# Side-chain changes in a nanobody modelled against a Rieske domain-containing protein

Target, a Rieske domain-containing protein from Phycisphaerales (possibly one domain of it): MANWHPTVDENELSEDTPQAVTVEGESIVLCKVKDQVTAFINSCPHAGLPLDSGDVTDGVLTCPFHGYTFNVCTGKNTTFETDPALKQFPVRIVDGKVEVQVEE

Starting nanobody (VHH): QVQLVESGGGSVQPGESLRLSCQASGRSISLFSMAWYRQAPGKQRELVARISDDGSTDYGDSAWGRFTISRDNTRNTVYLQMTSLNVEDTAVYYCNGERSGGGTVPYVREYWGRGTQVTVSS

Predicted structure:
């Protein structure tokens, strides 16, 4: 069953600054890009290493370990378009509280 | 960043009318789906009326035919015109706004007002 889980307040997130949160045992990266907050798995598809220390510029995250890039809003690999995308999670912001939907 | 403040509630007699207003601030509601919900003592919160960003409307069973939702995007305000009120309409009425985002997964931004009391008694 997929449920909504509260995480951080939206104002705790900085533009283009990944922040890791743990939801139901999943490590998830929250990233604020312009007017939206996106949530994706904190695991690079190449070696499973964390993404939350990566650089984000103009909605593109660069993996800190191998330099592969991803669109944080779509999850799409922008270095190699045919490579696996990042797993994304639904996001709901209710009166400034960021909630993420995760399978239990 | 959106604050919703309801007004226009009060005490009225059965058969009378009230107009509720929901003033939004902080951001334009033009892209939002706006709604009125109500909650009577001991009951679950229920949808009264919804108006999409394109002006399409949807009404809960209790409001159908008696209430009209409308929006004025230039004043950043949503209205609920209530007519033929009866005792069962006594409740706290809440304004709600939500905006869905694009993308491959659902993204929703949602805001709630604190509510305004409507009391219908003879």
């Amino acid at each position: 069953m997929a449920n909504w889980h509260p995480t951080v307040d939206e104002n705790e997130l900085s533009e283009d600054t990944p922040q890791a949160v743990t939801v139901e045992g999943e490590s998830i990266v929250l990233c604020k890009v312009k007017d939206q907050v996106t949530a994706f798995i904190n695991s690079c598809p190449h070696a499973g290493l964390p993404l939350d220390s990566g650089d984000v510029t103009d909605g593109v995250l660069t993996c800190p370990f191998h330099g592969y890039t991803f669109n944080v809003c779509t999850g799409k690999n922008t270095t190699f378009e045919t490579d696996p995308a990042l797993k994304q999670f639904p996001v709901r912001i209710v009166d400034g509280k960021v909630e993420v939907q995760v399978e239990e | 960043q959106v604050q919703l403040v309801e007004s226009g509630g009060g005490s009225v007699q059965p058969g009378e009318s009230l107009r509720l207003s929901c003033q939004a601030s902080g951001r334009s509601i033009s892209l939002f789906s706006m709604a009125w919900y109500r909650q009577a003592p001991g009951k679950q919160r229920e949808l009264v009326a919804r108006i999409s960003d394109d002006g399409s409307t949807d009404y809960g069973d209790s409001a159908w035919g008696r209430f009209t939702i409308s929006r004025d995007n230039t004043r950043n305000t949503v209205y609920l015109q209530m007519t033929s009120l009866n005792v069962e309409d006594t409740a706290v009425y809440y304004c709600n706004g939500e905006r869905s985002g694009g993308g491959t997964v659902p993204y929703v931004r949602e805001y709630w007002g604190r509510g305004t009391q409507v009391t219908v008694s003879s």

The site comprised the target's strand residues Gln36–Thr38 and Val91–Val94, the helical Glu10, and loop residues Asp35, Cys73, Thr74, Gln88–Pro90 and Asp95. In the starting design, binder residues 106, 108 and 110, in the CDR3 loop, formed backbone hydrogen bonds with target Val91, Ile93 and Asp95, while binder arginines paired with Asp35 and Glu10.

All structures were computed, as was each verdict on whether binding rose, fell or held; nothing was measured. Numbering is sequential along each chain rather than antibody-specific. Changes were all in the binder, and lay in CDR3 unless noted.

## p.Thr104Val + p.Tyr107Lys + p.Val108Ile

This variant ranked worse than the starting design and could not be placed reliably on the target. Binder Thr104 had hydrogen-bonded to target Gln88, which a valine side chain cannot do, and Tyr107 had lain against Gln36, Val37, Val91 and Ile93. Lysine may have suited that largely nonpolar patch poorly, although its effect was not separated from the others.

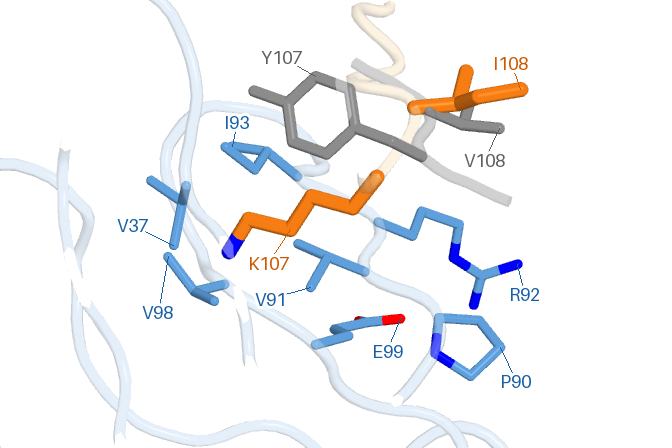
p.Tyr107Lys and p.Val108Ile overlaid on the earlier pose near target Val37 and Pro90–Ile93, with old side chains gray, new ones orange and target residues blue. Only one of the repeated predictions is pictured each time, with dashes for its possible hydrogen bonds; only those that persist from model to model count as bonds in the text.

## p.Arg27Lys

Lysine at this CDR1 position scored below the starting design. Arg27 had formed a salt bridge with target Asp35, and the variant had no dependable pose despite keeping the charge. The shorter reach of lysine may have mattered in this particular design.

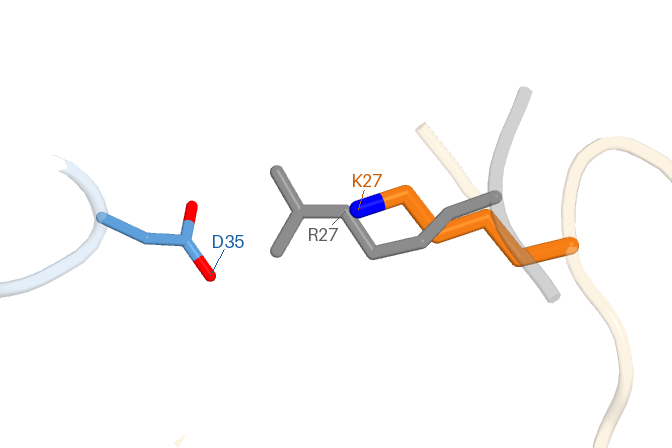
p.Arg27Lys beside target Asp35.

## p.Val105Ala + p.Tyr107Gly + p.Tyr111Arg

The combination ranked worse, with its placement left uncertain. Binder Val105 had covered target Gln88, Phe89 and Pro90, whereas Tyr111 only grazed Asp95. Trimming Val105 and deleting the Tyr107 side chain plausibly removed too much packing surface.

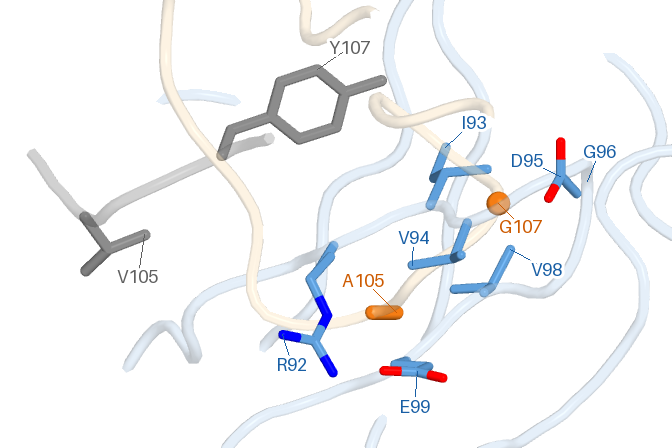
p.Tyr107Gly and p.Val105Ala overlaid on the earlier pose, with target Arg92–Gly96.

## p.Gly102Ala + p.Tyr111Asp

This pair also scored below the starting design, which remained the running best. Binder Gly102 and Tyr111 had only brushed target Gln36 and Asp95, respectively, and no convincing pose emerged for the variant. Repulsion between Asp111 and Asp95, or reduced loop flexibility at 102, could have contributed.

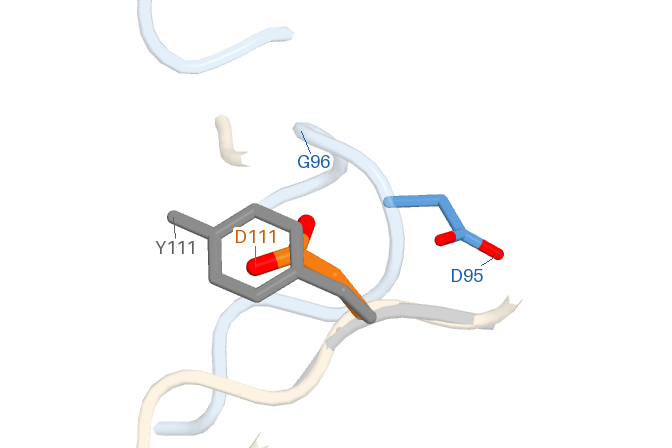
p.Tyr111Asp near target Asp95 and Gly96.

## p.Gly103Asp + p.Pro106Leu + p.Tyr107Leu

Together these changes ranked better and became the running best. Binder Leu106 kept the backbone bond to target Val91 and extended its packing from Pro90 to Gln88 and Phe89. Leu107 still lay against Gln36, Val91 and Ile93, but lacked the tyrosine's Val37 packing and its hydrogen bonds to the Asp35 and Val37 backbone.

Binder Val105 shifted from Gln88 and Phe89 toward Gln36 and Cys73, and Thr104 lost its bond to Gln88. Position 103 had no lasting contact before or after. The loop seemed to have found a better nonpolar fit, though no single change could be credited.

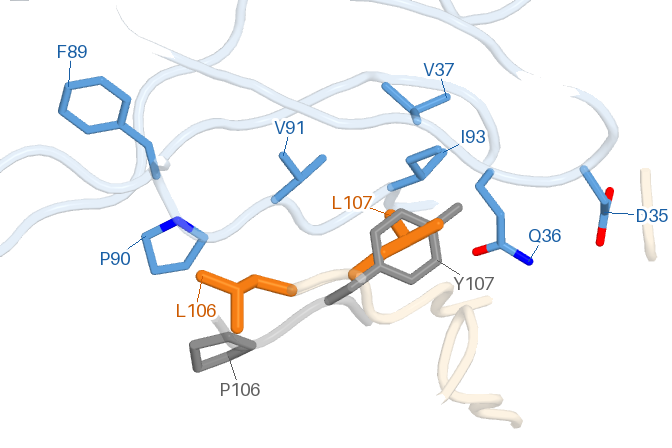
p.Tyr107Leu and p.Pro106Leu among target Asp35–Val37, Phe89–Val91 and Ile93.

## p.Arg27Asp + p.Leu106Ile + p.Tyr111Arg

This step scored far below the running best and yielded no trustworthy pose. CDR1 Arg27 had no persistent contact in this comparison, but aspartate there put negative charge near an acidic part of the target. Isoleucine, which branches closer to the backbone, may also have disturbed the fit of binder Leu106 against target Gln88–Pro90. The role of Arg111 was unresolved.

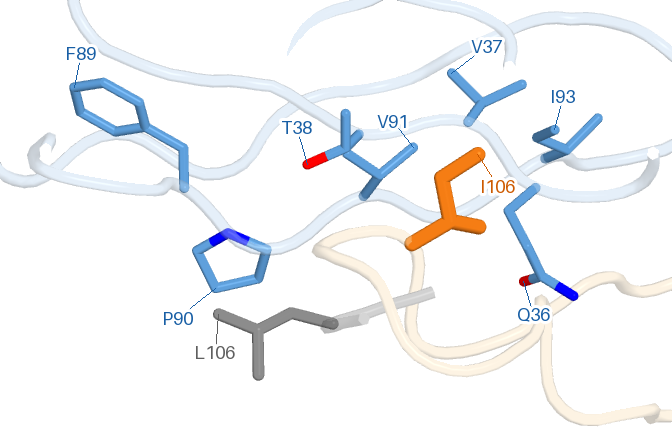
p.Leu106Ile overlaid on the earlier pose, near target Gln36–Thr38 and Phe89–Val91.

## p.Gly101Tyr

Tyrosine at 101 scored above the running best and was carried forward. Glycine had scarcely reached target Gln36, whereas the tyrosine packed against it and hydrogen-bonded to Asp35. Binder Val105 also gained contact with target Thr38. A long side chain combining a flat ring with a hydroxyl appeared well matched to this polar edge.

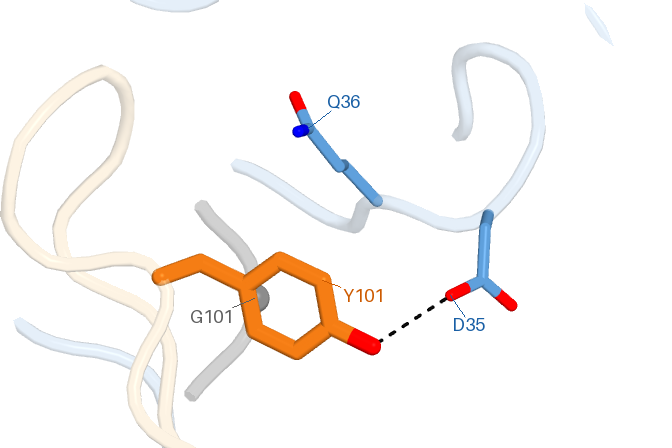
p.Gly101Tyr with target Asp35 and Gln36.

## p.Val108Phe

The phenylalanine variant ranked worse. It retained the backbone bonds of binder Val108 to target Val91 and Ile93 and added packing against Arg92, so the contacts did not explain the decline. One possibility is that valine, which favors an extended backbone, supported the strand-like pairing better.

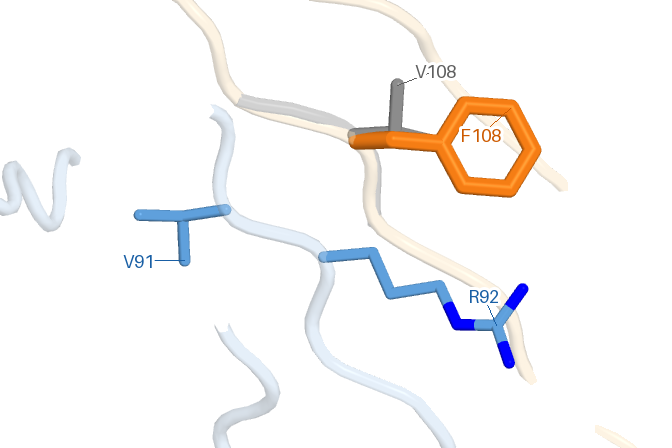
p.Val108Phe beside target Val91 and Arg92.

## p.Arg27Lys

In the newer background, this CDR1 change ranked about level with the running best and was not kept. Binder Arg27 bridged to target Asp35 in this comparison, while lysine made no sustained contact. The contrast with the earlier result suggested that the remodelled CDR3 depended less on that bridge.

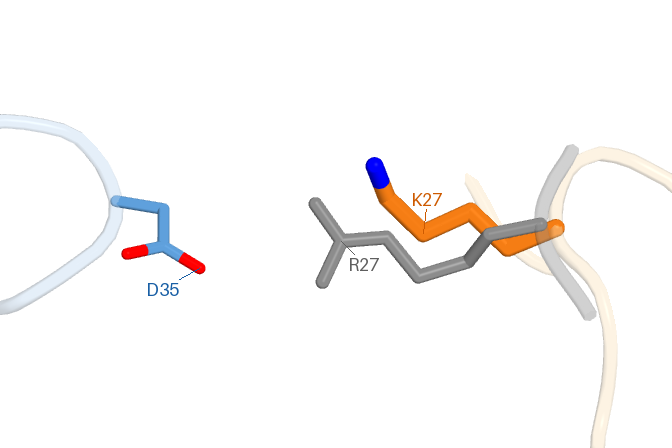
p.Arg27Lys and target Asp35.

## p.Asp54Gly + p.Gly102Thr

The pair scored below the running best. Neither position 54, in CDR2, nor position 102 held a stable target contact before or after. Elsewhere, binder Arg99 gained a salt bridge with target Asp35, and binder Glu110 lost its packing against Val94. Any effect was presumably indirect.

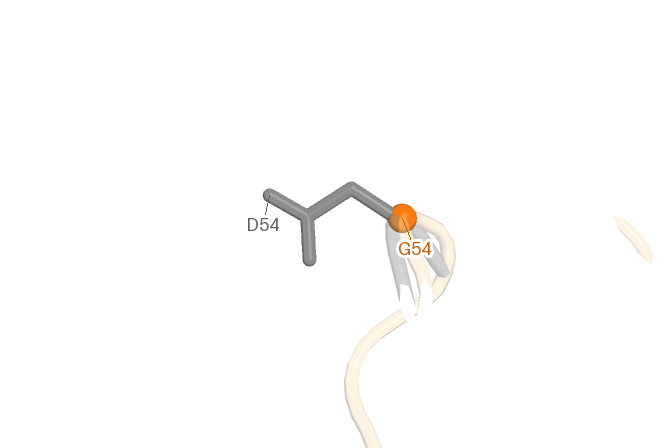
p.Asp54Gly, with the old binder overlaid on the new pose and no target residue near enough to draw.

## p.Tyr101Asn + p.Leu107Phe + p.Val108Tyr

These changes ranked worse despite several new contacts. Binder Phe107 additionally reached target Val37, and Tyr108 packed against Trp4 and Arg92 and hydrogen-bonded to the latter. Binder Glu110 also paired with Arg92, and Leu106 touched Gln88. However, Asn101 kept only the Gln36 packing, losing the bond to Asp35, and Val105 left Gln36, Thr38 and Cys73. These losses, or the bulk at 108, may have outweighed the gains.

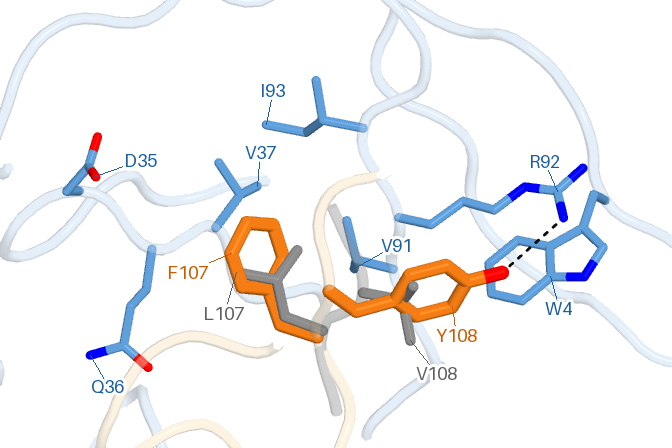
p.Leu107Phe and p.Val108Tyr with target Trp4, Asp35–Val37 and Val91–Ile93.

## p.Leu106Pro + p.Val108Tyr

This variant fell far below the running best, and its pose was unreliable. Binder Leu106 had rested on target Pro90, and both changed residues had bonded to the target backbone. Proline had allowed such pairing in the starting design, so it probably fitted poorly only in the altered loop or alongside Tyr108.

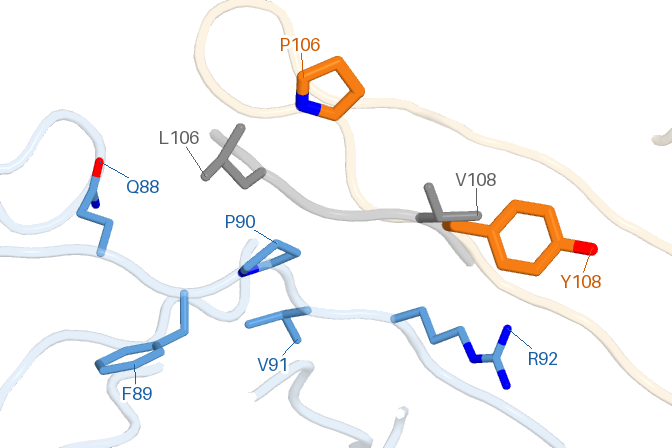
p.Val108Tyr and p.Leu106Pro near target Gln88–Arg92.

## p.Asp54Gly

Alone, this CDR2 change scored about the same and was not adopted. Neither side chain state engaged the target consistently. The earlier decline with p.Gly102Thr therefore seemed to stem from Thr102 in that background, or from the combination.

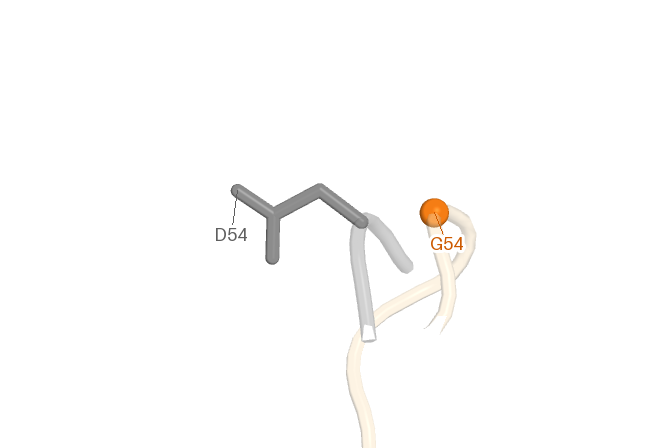
p.Asp54Gly, with no target residue close enough to show.

## p.Leu106Asp + p.Leu107Gly + p.Tyr111Phe

The result ranked far worse, with no credible placement on the target. The binder's leucines had covered target Pro90, Gln36, Val91 and Ile93. Replacing one with a charge and the other with glycine likely dismantled the nonpolar center of the interface, whereas Phe111 merely removed a hydroxyl at its margin.

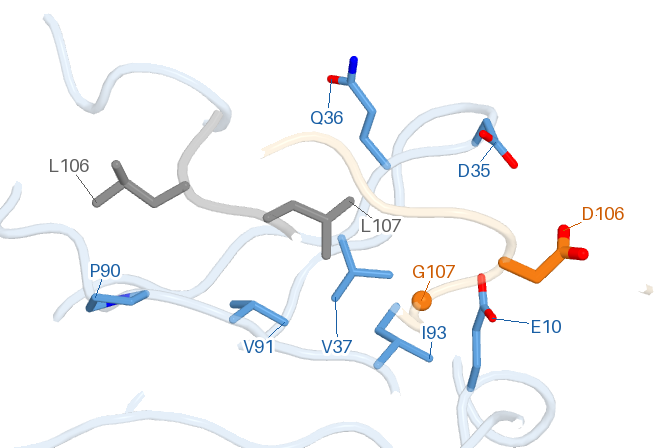
p.Leu107Gly and p.Leu106Asp overlaid on the earlier pose, near target Asp35–Val37, Pro90, Val91 and Ile93.

## p.Tyr101Val + p.Tyr111Gln

Replacing these tyrosines gave a design that scored far below the running best and lacked a well-defined pose. Valine could not reproduce the hydrogen bond from binder Tyr101 to target Asp35, and offered less reach toward Gln36. That loss was a plausible cause, although Tyr111 may have mattered more than its faint Asp95 contact implied.

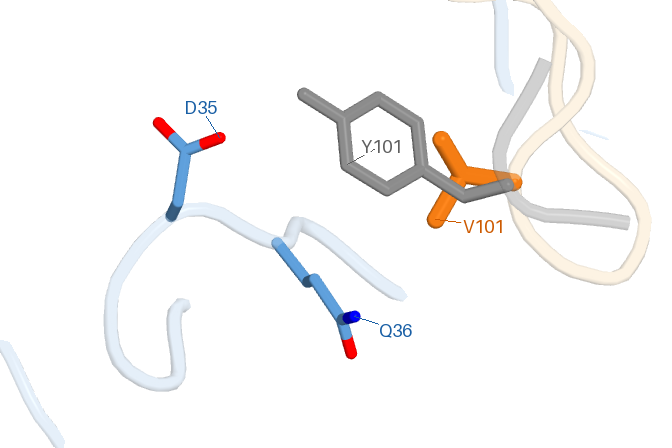
p.Tyr101Val overlaid on the earlier pose beside target Asp35 and Gln36.

## p.Val108Phe + p.Arg109Ile + p.Tyr111Leu

This combination ranked far worse. Binder Arg109 had formed salt bridges with target Glu10 and Asp35, bonded to the Asp35 backbone, and packed against Asp35 and Ile93; isoleucine preserved only the Ile93 packing. Phe108 again touched Arg92 with its backbone bonds intact, and Leu111 still grazed Asp95. A new bridge from binder Arg27 to Glu10 did not compensate. Since Phe108 alone had cost less, losing Arg109 probably deepened the decline.

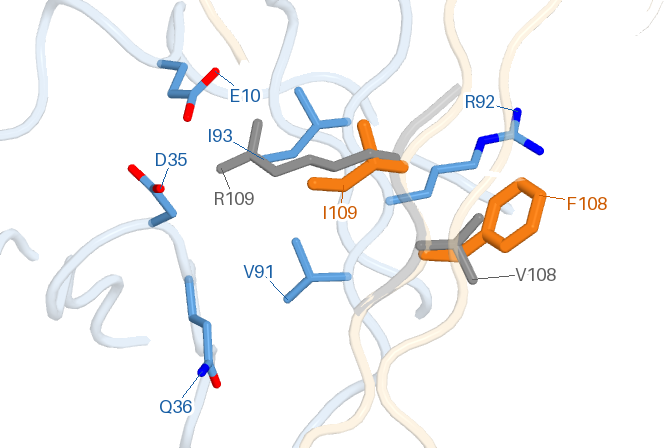
p.Val108Phe and p.Arg109Ile with target Glu10, Asp35, Gln36 and Val91–Ile93.

## p.Gly102Thr + p.Val105Pro

The pair scored above the running best and replaced it. Binder Val105 had packed against target Gln36, Thr38 and Cys73, whereas proline only skimmed Cys73. Binder Thr104 now packed there, and Leu106 moved from Pro90 to Gln88. Position 102 stayed without a regular contact. The contacts offered no clear explanation, but proline may have stiffened the loop in a favorable shape, perhaps one that accommodated Thr102.

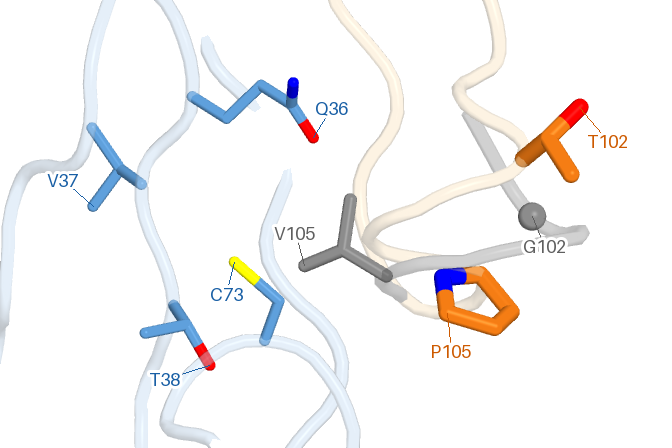
p.Val105Pro and p.Gly102Thr near target Gln36–Thr38 and Cys73.

## The resulting design and the target's preferences

Best design overall: QVQLVESGGGSVQPGESLRLSCQASGRSISLFSMAWYRQAPGKQRELVARISDDGSTDYGDSAWGRFTISRDNTRNTVYLQMTSLNVEDTAVYYCNGERSYTDTPLLVREYWGRGTQVTVSS

It carried p.Gly101Tyr + p.Gly102Thr + p.Gly103Asp + p.Val105Pro + p.Pro106Leu + p.Tyr107Leu and ranked far better than the start. Its predicted interface was of moderate confidence.

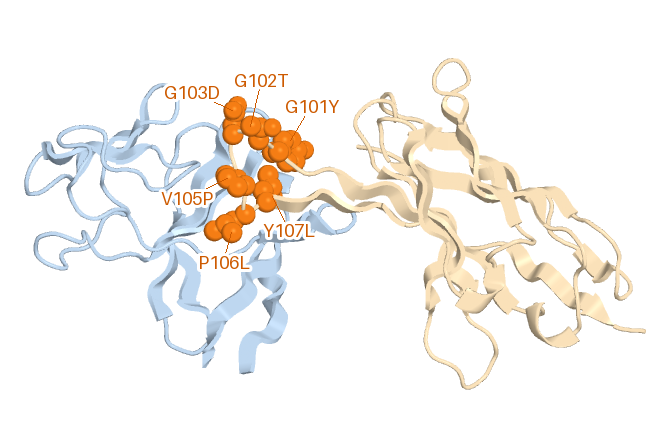
The whole final complex, with the target pale blue, the binder pale orange and side chains differing from the start as orange spheres.

The predictions favored an extended CDR3 whose backbone at 106, 108 and 110 paired with target Val91, Ile93 and Asp95, continued by framework Trp112. They favored leucines at 106 and 107, against target Gln88–Pro90 and the Gln36, Val91 and Ile93 patch, and a compact valine at 108. The acidic edge suited binder Tyr101, bonded to Asp35, and Arg109, bridging Glu10, with Arg27 and Arg99 also pairing with Asp35. At the loop tip, Thr102 with Pro105 was favored as a pair, with Thr104 meeting target Gln36 and Cys73.

The predictions argued against aromatic bulk at 108, even when it added contacts. With less certainty, because these changes came in combination, they disfavored charge or glycine at 106 and 107, shorter side chains at 101, loss of the positive charge at 109, and replacement of Tyr111.